A binder for this site had to cover aromatic rings interspersed with lysine and arginine side chains, and charged groups are costly to take out of water unless they are given partners. The target was an OmpR/PhoB-type domain-containing protein from Streptococcus, and the design was a 93-residue minibinder. Nobody measured binding here: every structure and effect came from computational prediction.

Target sequence: MDLGDLVIYHVTHEVHIGDRSLELTVKSFELLWILASNPERAFSKTELYEKVWQEEYVDDSNTLNVHIYALRQELTKYTNSNTPAIKTVWGLGYKMERPRD

Starting binder: SELLEREKELKELKNGLKKFFKKAKKEGKAKEVKNYFEIIKKEGSTDDLIDFLSNNPPGISKKTGQRLQEIIEKNFPSAKALADFLIELLESQ

Co-folded model of the target and the binder:
């Protein structure tokens, strides 16, 4: 699937921004897939955590934060790319914004 | 006025942050929090710090928090600026 310059192949777990491949952990890949497949949809932290870790979310705010930080780093690394952004939805969780173009 | 309301809401966030930073100092976690801000200052974005603020300060309603997020984005043009503010506030507690 495509979202701006971001291209994701779910079957092979391949992620590209333009011509470059991204190296993601399994957890970071699954987070990216959920967010990118539903642009502009706000997901709660509980929802994201339970979908990806497949266990009950306890109030551990740092585990998901670390993976979101890592994803943001990869998405913003390439200055010439039209990439989507992961935005915080205060008090709820995260959403992926469509790229400006 | 909108400016007065923005100043009031930013002050509200600052007060909540003071309480959080005092707790972090008492629990011996201030170094870890500062180290995170220093990393984001160099390599991260304002979104990373907004995420931190949403997850760690005392609870604020979704509506009030959304307005604070917008105000933070308008008052802090870079991760460096926001991180410097947070570090200074942490160290002053």
């Amino acid at each position: 699937m495509d979202l701006g310059d971001l291209v994701i192949y779910h079957v092979t777990h391949e992620v590209h921004i333009g011509d470059r491949s991204l190296e993601l952990t399994v957890k970071s890949f699954e987070l990216l897939w959920i967010l990118a497949s539903n642009p502009e949809r706000a997901f709660s932290k509980t929802e994201l955590y339970e979908k990806v870790w497949q266990e009950e979310y306890v109030d551990d705010s740092n585990t998901l934060n670390v993976h979101i930080y890592a994803l943001r780093q990869e998405l913003t690394k390439y200055t010439n790319s039209n990439t989507p952004a992961i935005k915080t939805v205060w008090g709820l969780g995260y959403k992926m914004e469509r790229p400006r173009d | 006025s909108e400016l007065l309301e923005r100043e009031k809401e930013l002050k509200e966030l600052k007060n909540g942050l003071k309480k959080f930073f005092k707790k972090a100092k008492k629990e011996g976690k201030a170094k870890e929090v500062k180290n995170y801000f220093e990393i984001i200052k160099k390599e991260g974005s304002t979104d990373d710090l907004i995420d931190f603020l949403s997850n760690n300060p005392p609870g604020i309603s979704k509506k009030t928090g959304q307005r604070l997020q917008e105000i933070i984005e308008k008052n802090f043009p870079s991760a460096k600026a926001l991180a410097d503010f947070l570090i200074e506030l942490l160290e002053s507690q």

The binder initially laid helix 3 across the target's Arg72, Lys87, Thr88 and Trp90, with helix 2 beside Tyr69. Each mutant was built on, and compared with, the best design so far, which I call the template. Mutated residues are always the binder's, and their partners the target's.

The first mutation was Ser54Asp, in helix 3, where serine had packed against Trp90. The prediction was a better binder, and it became the template. Aspartate kept that packing, formed a salt bridge with Lys45, and hydrogen-bonded to Trp90 and the Gly91 backbone. The binder's Asp47 also gained a hydrogen bond to the Thr88 backbone. A short carboxylate apparently suited this cluster of donors.

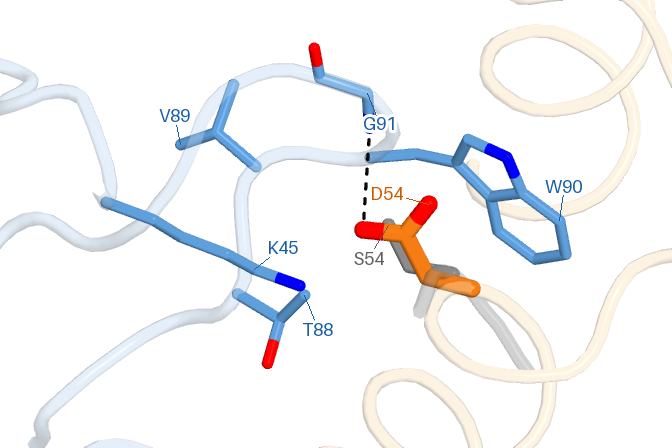
Ser54Asp near Lys45, Trp90 and Gly91, with the old side chain gray, the new one orange and target residues blue. Throughout, dashed lines are the polar contacts of just the one model drawn; the text follows the consensus of the predictions, so the two can differ.

Next came Ile39Met, Gly44Ala and Asp48Leu. Ile39 in helix 2 had grazed Tyr69, loop residue Gly44 had grazed Gln73, and Asp48 in helix 3 had leaned on Tyr69 while pairing with Arg72. Against the template, this mutant lost heavily on predicted affinity. It could not be placed reliably, but leucine's inability to balance Arg72 was one plausible cause.

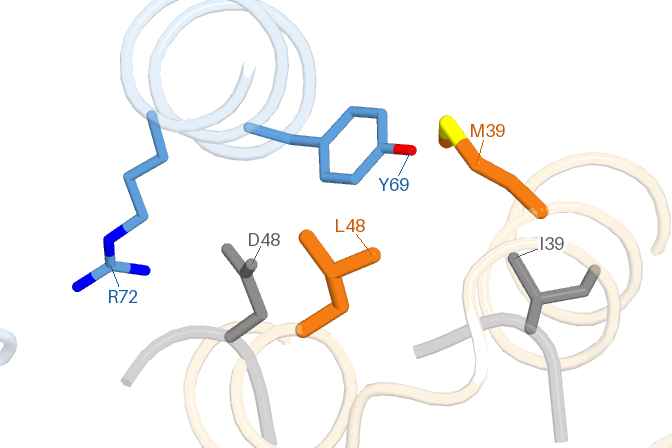
Asp48Leu and Ile39Met beside Tyr69 and Arg72.

Tyr36Phe, Glu43Lys and Gln66Glu went in together. Tyr36 had lacked a steady partner, Glu43's backbone had hydrogen-bonded to Gln73, and Gln66 in helix 4 had bonded to the Trp90 backbone. The modelled interaction lost strength, and its geometry became uncertain. Lysine may have been unwelcome near a basic surface, or glutamate may have missed glutamine's ability to donate hydrogen bonds.

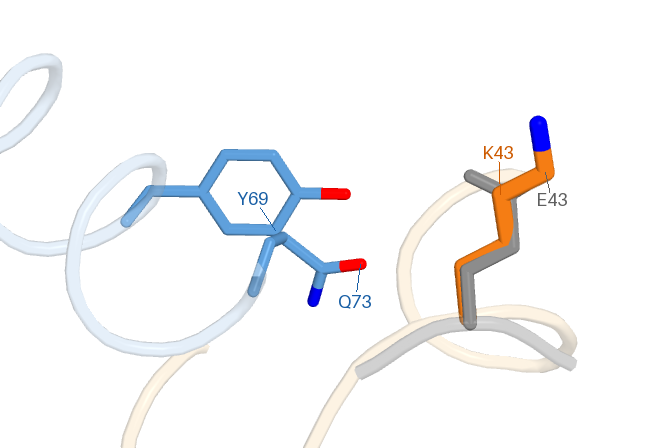
Glu43Lys near Tyr69 and Gln73.

Asp47Glu, Leu53Tyr and Asp54Arg all fell in helix 3. Asp47 had touched Arg72, paired with Lys87 and bonded to Thr88; Leu53 had rested on Trp90; Asp54 had paired with Lys45. The forecast: a far worse binder. No dependable pose emerged, though arginine facing Lys45 would presumably have turned attraction into repulsion.

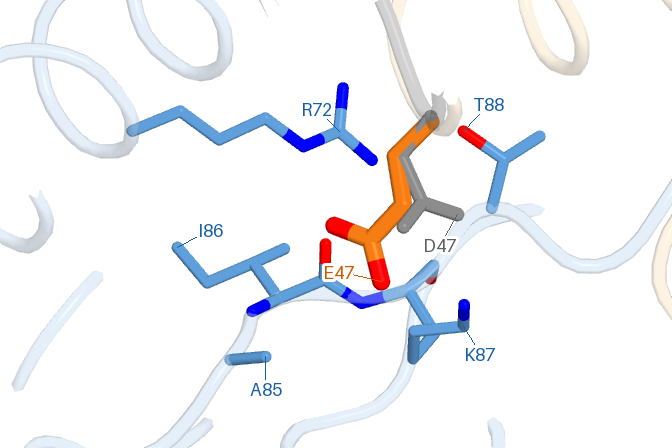
Asp47Glu, laid onto the template's pose, near Arg72, Lys87 and Thr88.

Ile39Val, Asp48Glu and Gly65Lys altered the light touch on Tyr69, a salt bridge to Arg72, and a helix 4 glycine that skimmed Trp90. Together they were predicted to weaken binding greatly, leaving the placement unresolved. Glutamate preserved the charge, so its extra length, crowding at position 65 or the smaller valine could have been responsible.

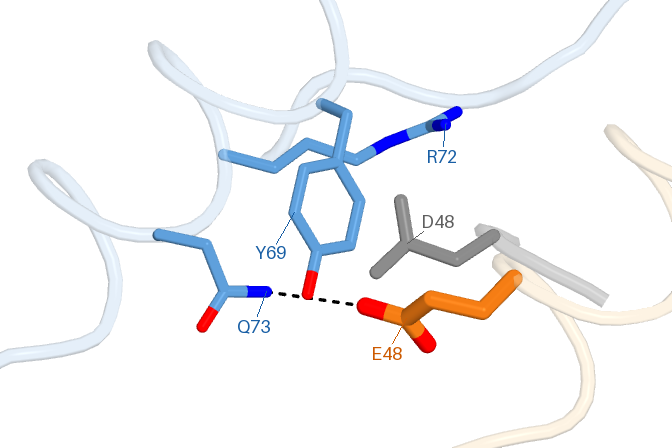
Asp48Glu beside Tyr69, Arg72 and Gln73.

Asp51Ala, Asp54Gly and Asn55Asp followed. In helix 3, Asp51 had engaged Arg72, Thr88 and Tyr94, Asp54 had held Lys45 and Trp90, and Asn55 had hydrogen-bonded to Lys45 and Asn65. This mutant was expected to bind far worse. There was no trustworthy complex to inspect, but a new carboxylate at 55 seemingly could not replace those removed.

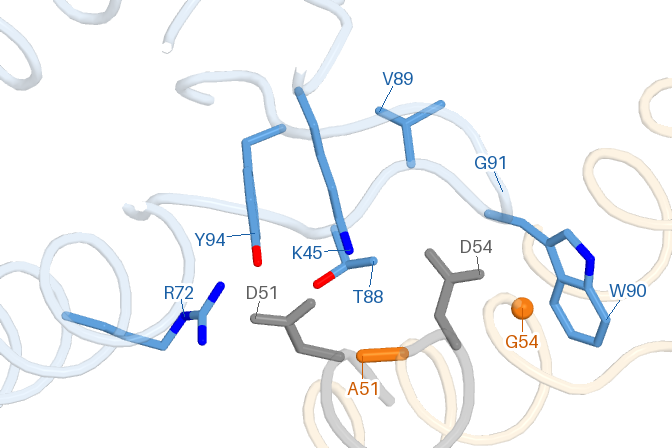
Asp51Ala and Asp54Gly near Lys45, Arg72, Trp90 and Tyr94.

Glu73Gln, alone, changed a helix 4 residue that had formed a salt bridge with Lys87. It was scored as a worse binder in the prediction. Glutamine kept no steady contact, and since the side chains are nearly the same shape, the charge was probably what mattered.

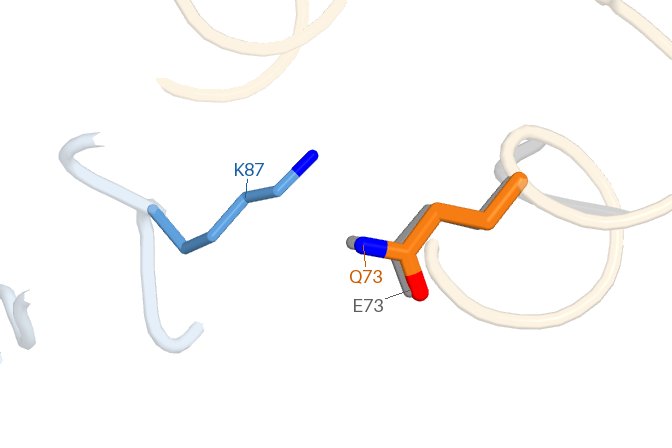
Glu73Gln beside Lys87.

Asp48Glu returned with Ile50Leu and Gly65Phe. Asp48 had met Tyr69 and Arg72, Ile50 in helix 3 had packed against Thr88 and Trp90, and Gly65 had skimmed Trp90. Predicted affinity fell far below the template's, with no credible pose. As before, a longer acid accompanied bulk at 65, so I could not separate them or exclude the leucine.

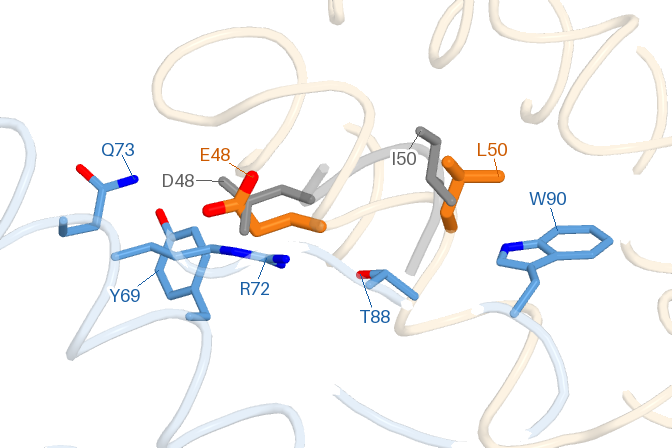
Asp48Glu and Ile50Leu near Tyr69, Arg72, Thr88 and Trp90.

In Asp47Asn, Leu53Val and Gln69Ser, the old residues were a partner of Lys87, a contact on Trp90, and a helix 4 glutamine bonded to the Thr88 and Trp90 backbones. The computed interaction lost much of its strength. Its arrangement was uncertain, but asparagine lacked the charge, and valine and serine may have lacked the reach.

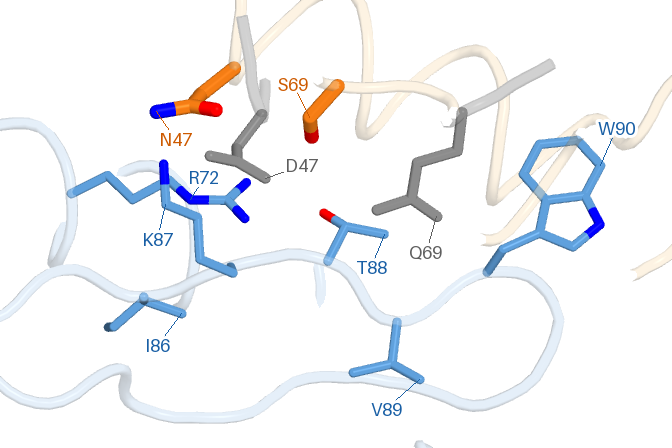
Asp47Asn and Gln69Ser near Lys87, Thr88 and Trp90.

Ala24Val, Ser45Thr and Lys62Arg were combined. Ala24 in helix 1 had no steady contact, loop residue Ser45 had brushed Arg72, and Lys62 in helix 4 had packed against Gly91. The model's verdict: a better binder, and the new template. Arg62 hydrogen-bonded to the Gly91 backbone, Thr45 brushed both Arg72 and Thr76, and Val24 made no contact, while the binder's Asp51 stopped packing on Thr88. Arginine's array of donors may have helped, although it was not tested alone.

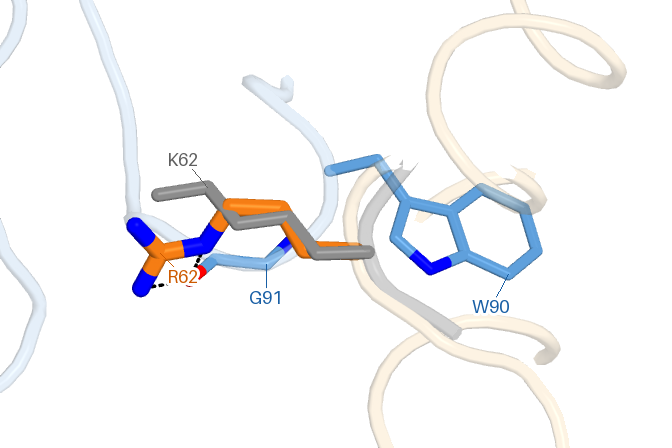
Lys62Arg beside Trp90 and Gly91.

Asp54Ser and Arg62Lys restored the original residues facing Lys45 and Gly91, alongside Ala81Glu at a noncontacting position in helix 5. The set was predicted to weaken binding sharply. Ser54 still packed on Trp90 and bonded to Gly91, but the salt bridge and Trp90 hydrogen bond vanished. Lys62 merely grazed Trp90, Glu81 found no partner, and the binder's Asp47 and Gln66 lost bonds to the target backbone. This fitted the earlier evidence for aspartate at 54.

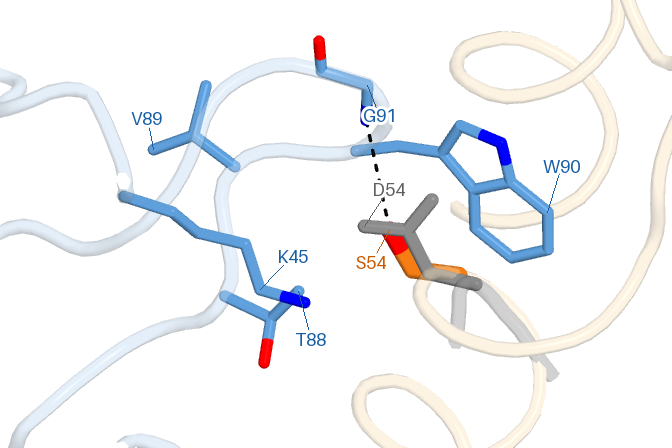
Asp54Ser near Lys45, Trp90 and Gly91.

Arg62Tyr, Gly65Met and Gln69Trp replaced helix 4 residues that had lined the target from Thr88 to Gly91. The mutant was modelled as binding far worse, and did not settle into a reliable pose. Bulky, greasy side chains probably made poor partners for exposed backbone.

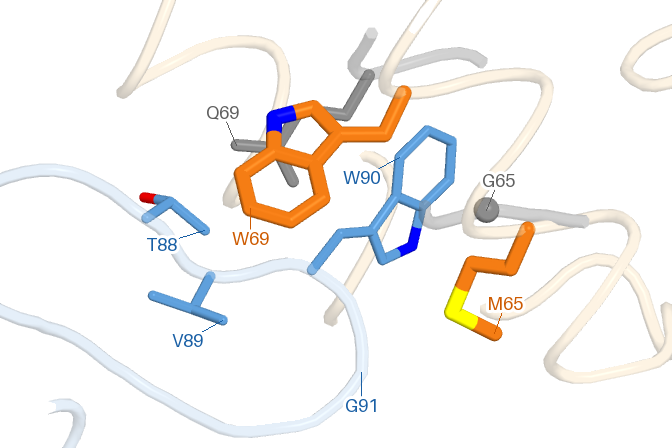
Gln69Trp and Gly65Met near Thr88, Trp90 and Gly91.

Glu2Asn changed a residue near the N terminus with no steady target contact. The prediction was a neutral change, so the template stayed. Asparagine found no partner either, as one might expect away from the interface.

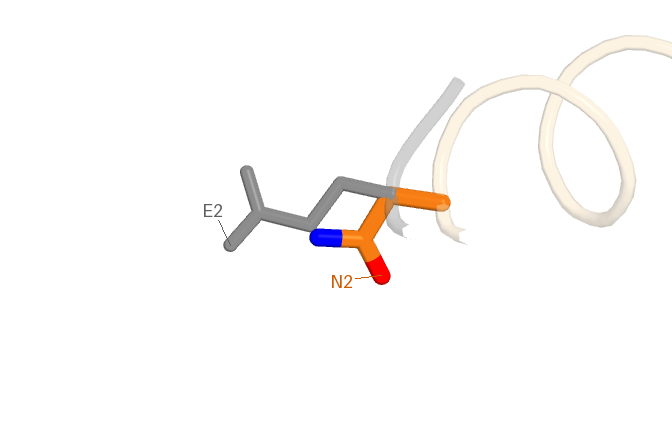
Glu2Asn, with no target residue close enough to draw.

Ile39Phe, Glu43Gly and Pro58Lys came next. Ile39 had grazed Tyr69, Glu43's backbone had bonded to Gln73, and loop residue Pro58 had no steady partner. This mutant beat the template on predicted affinity and replaced it. Phe39 packed properly against Tyr69, Gly43 kept the backbone bond, and Lys58 had no steady contact. Ring-against-ring packing was an attractive explanation, though the credit could not be divided.

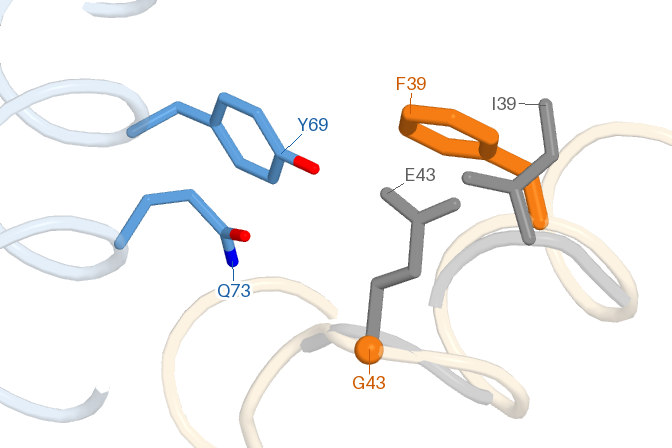
Glu43Gly and Ile39Phe beside Tyr69 and Gln73.

Gly59Asp altered a loop residue without a steady contact. The modelled interaction roughly kept its strength, and the mutation was not retained. The new aspartate had no partner, but the binder's Lys58 paired with the target's own Asp59. An additional salt bridge evidently did not guarantee a gain.

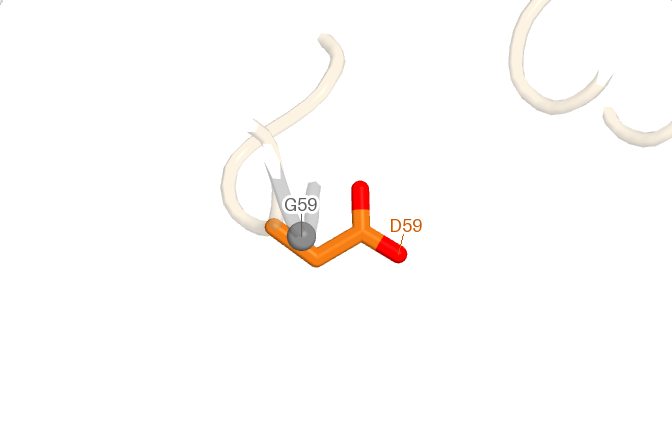
Gly59Asp, with no target residue close enough to draw.

Asp47Glu reappeared with Leu53Trp and Asp54Tyr, at positions that had met Lys87, Trp90 and Lys45. The predicted result: a far worse binder. No convincing complex formed; the large rings may have crowded Trp90, and tyrosine could not offset Lys45's charge.

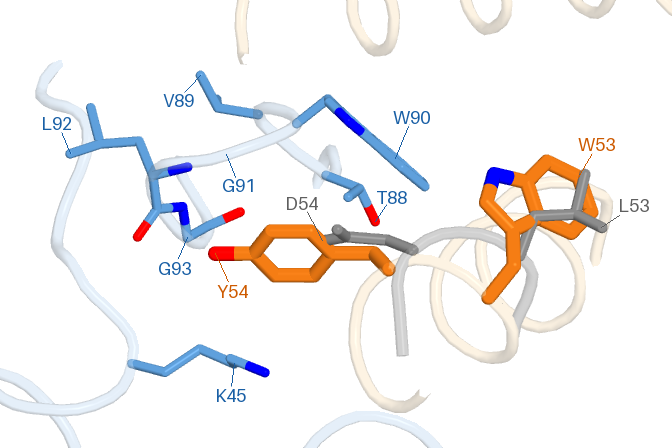
Asp54Tyr and Leu53Trp near Lys45, Trp90 and Gly91.

Phe39Tyr, Gly43Leu and Thr45Val changed the ring on Tyr69, the residue bonded to Gln73, and the light contact with Arg72 and Thr76. They weakened computed binding. Yet those contacts all survived, Tyr39 added a hydrogen bond to Tyr69, and the binder's Asp47 gained a salt bridge with Arg72. The contacts did not explain the decline.

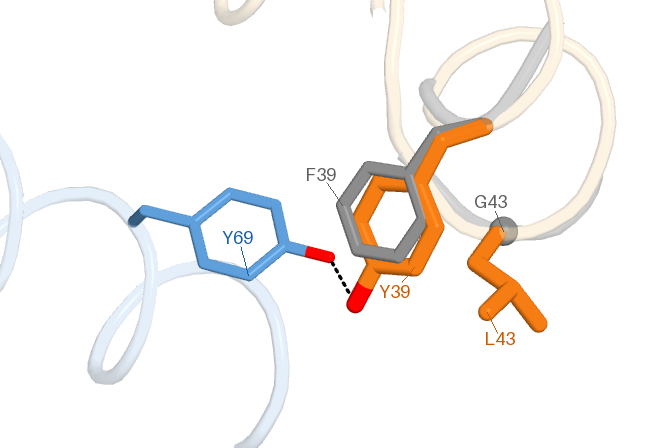
Gly43Leu and Phe39Tyr near Tyr69.

Glu2Asn was retried with Pro57Ala in a loop and Asn75His in helix 4; none of the old residues had steadily touched the target. The mutant was predicted to bind better and became the template. The new residues made no steady contacts either, so the interface offered no explanation. Glu2Asn alone had been neutral earlier, hinting at an indirect effect involving the others.

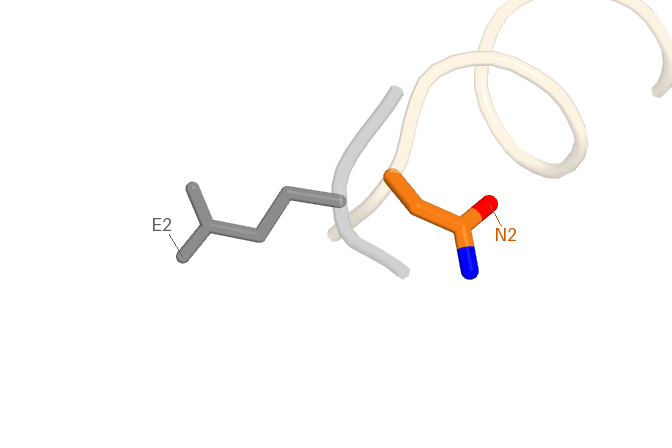
Glu2Asn, shown without target residues because none lay close enough.

Leu53Arg, Gln69Lys and Glu73Gln replaced the leucine on Trp90, the glutamine bonded to Thr88 and Trp90, and the acid paired with Lys87. The prediction was a far worse binder, with no reliable placement. Glu73Gln had already hurt alone, and adding positive charge against a basic surface probably compounded it.

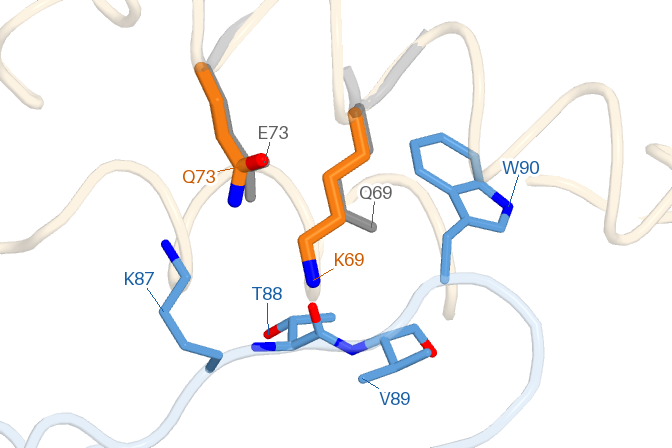
Gln69Lys and Glu73Gln, laid onto the template's pose, near Lys87, Thr88 and Trp90.

The best design therefore carried Glu2Asn, Ala24Val, Ile39Phe, Glu43Gly, Ser45Thr, Ser54Asp, Pro57Ala, Pro58Lys, Lys62Arg and Asn75His. It was predicted to bind far better than the start, through a confidently modelled interface in which Lys58 also paired with the target's Asp59.

Final binder: SNLLEREKELKELKNGLKKFFKKVKKEGKAKEVKNYFEFIKKGGTTDDLIDFLDNNAKGISRKTGQRLQEIIEKHFPSAKALADFLIELLESQ

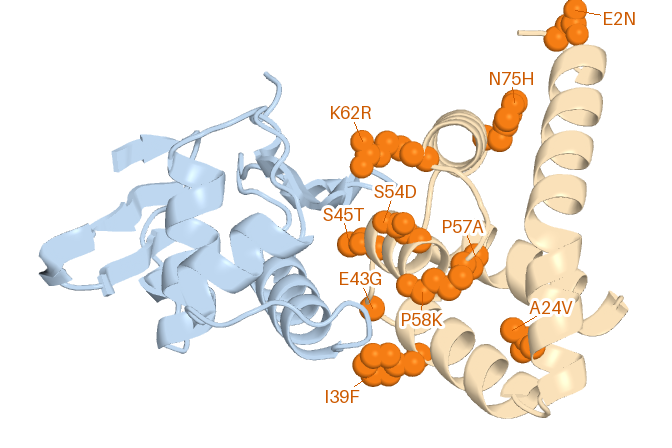
The final complex, with the target pale blue, the binder pale orange and the changed side chains as orange spheres.

Overall, the predictions favored acids facing the target's basic residues: binder Asp54 at Lys45, Asp48 and Asp51 at Arg72, and Asp47 and Glu73 at Lys87. Positions 54 and 73 had the cleanest evidence, from single mutations; the rest was inferred from contacts and combined changes. The preferred design covered the target's Tyr69 with Phe39 and Ile40, met Trp90 with the moderately sized Leu53 and Ile60, and offered Arg62, Gln66 and Gln69 to the backbone from Thr88 to Gly91.

The predictions argued against removing or lengthening those acids, putting positive charge or large rings at 53 and 54, and filling the space at Gly65, although most of these changes were only tried in combination. What they favored was a close-fitting acidic face, with hydrophobic packing on the target's rings and hydrogen-bond donors along its exposed backbone.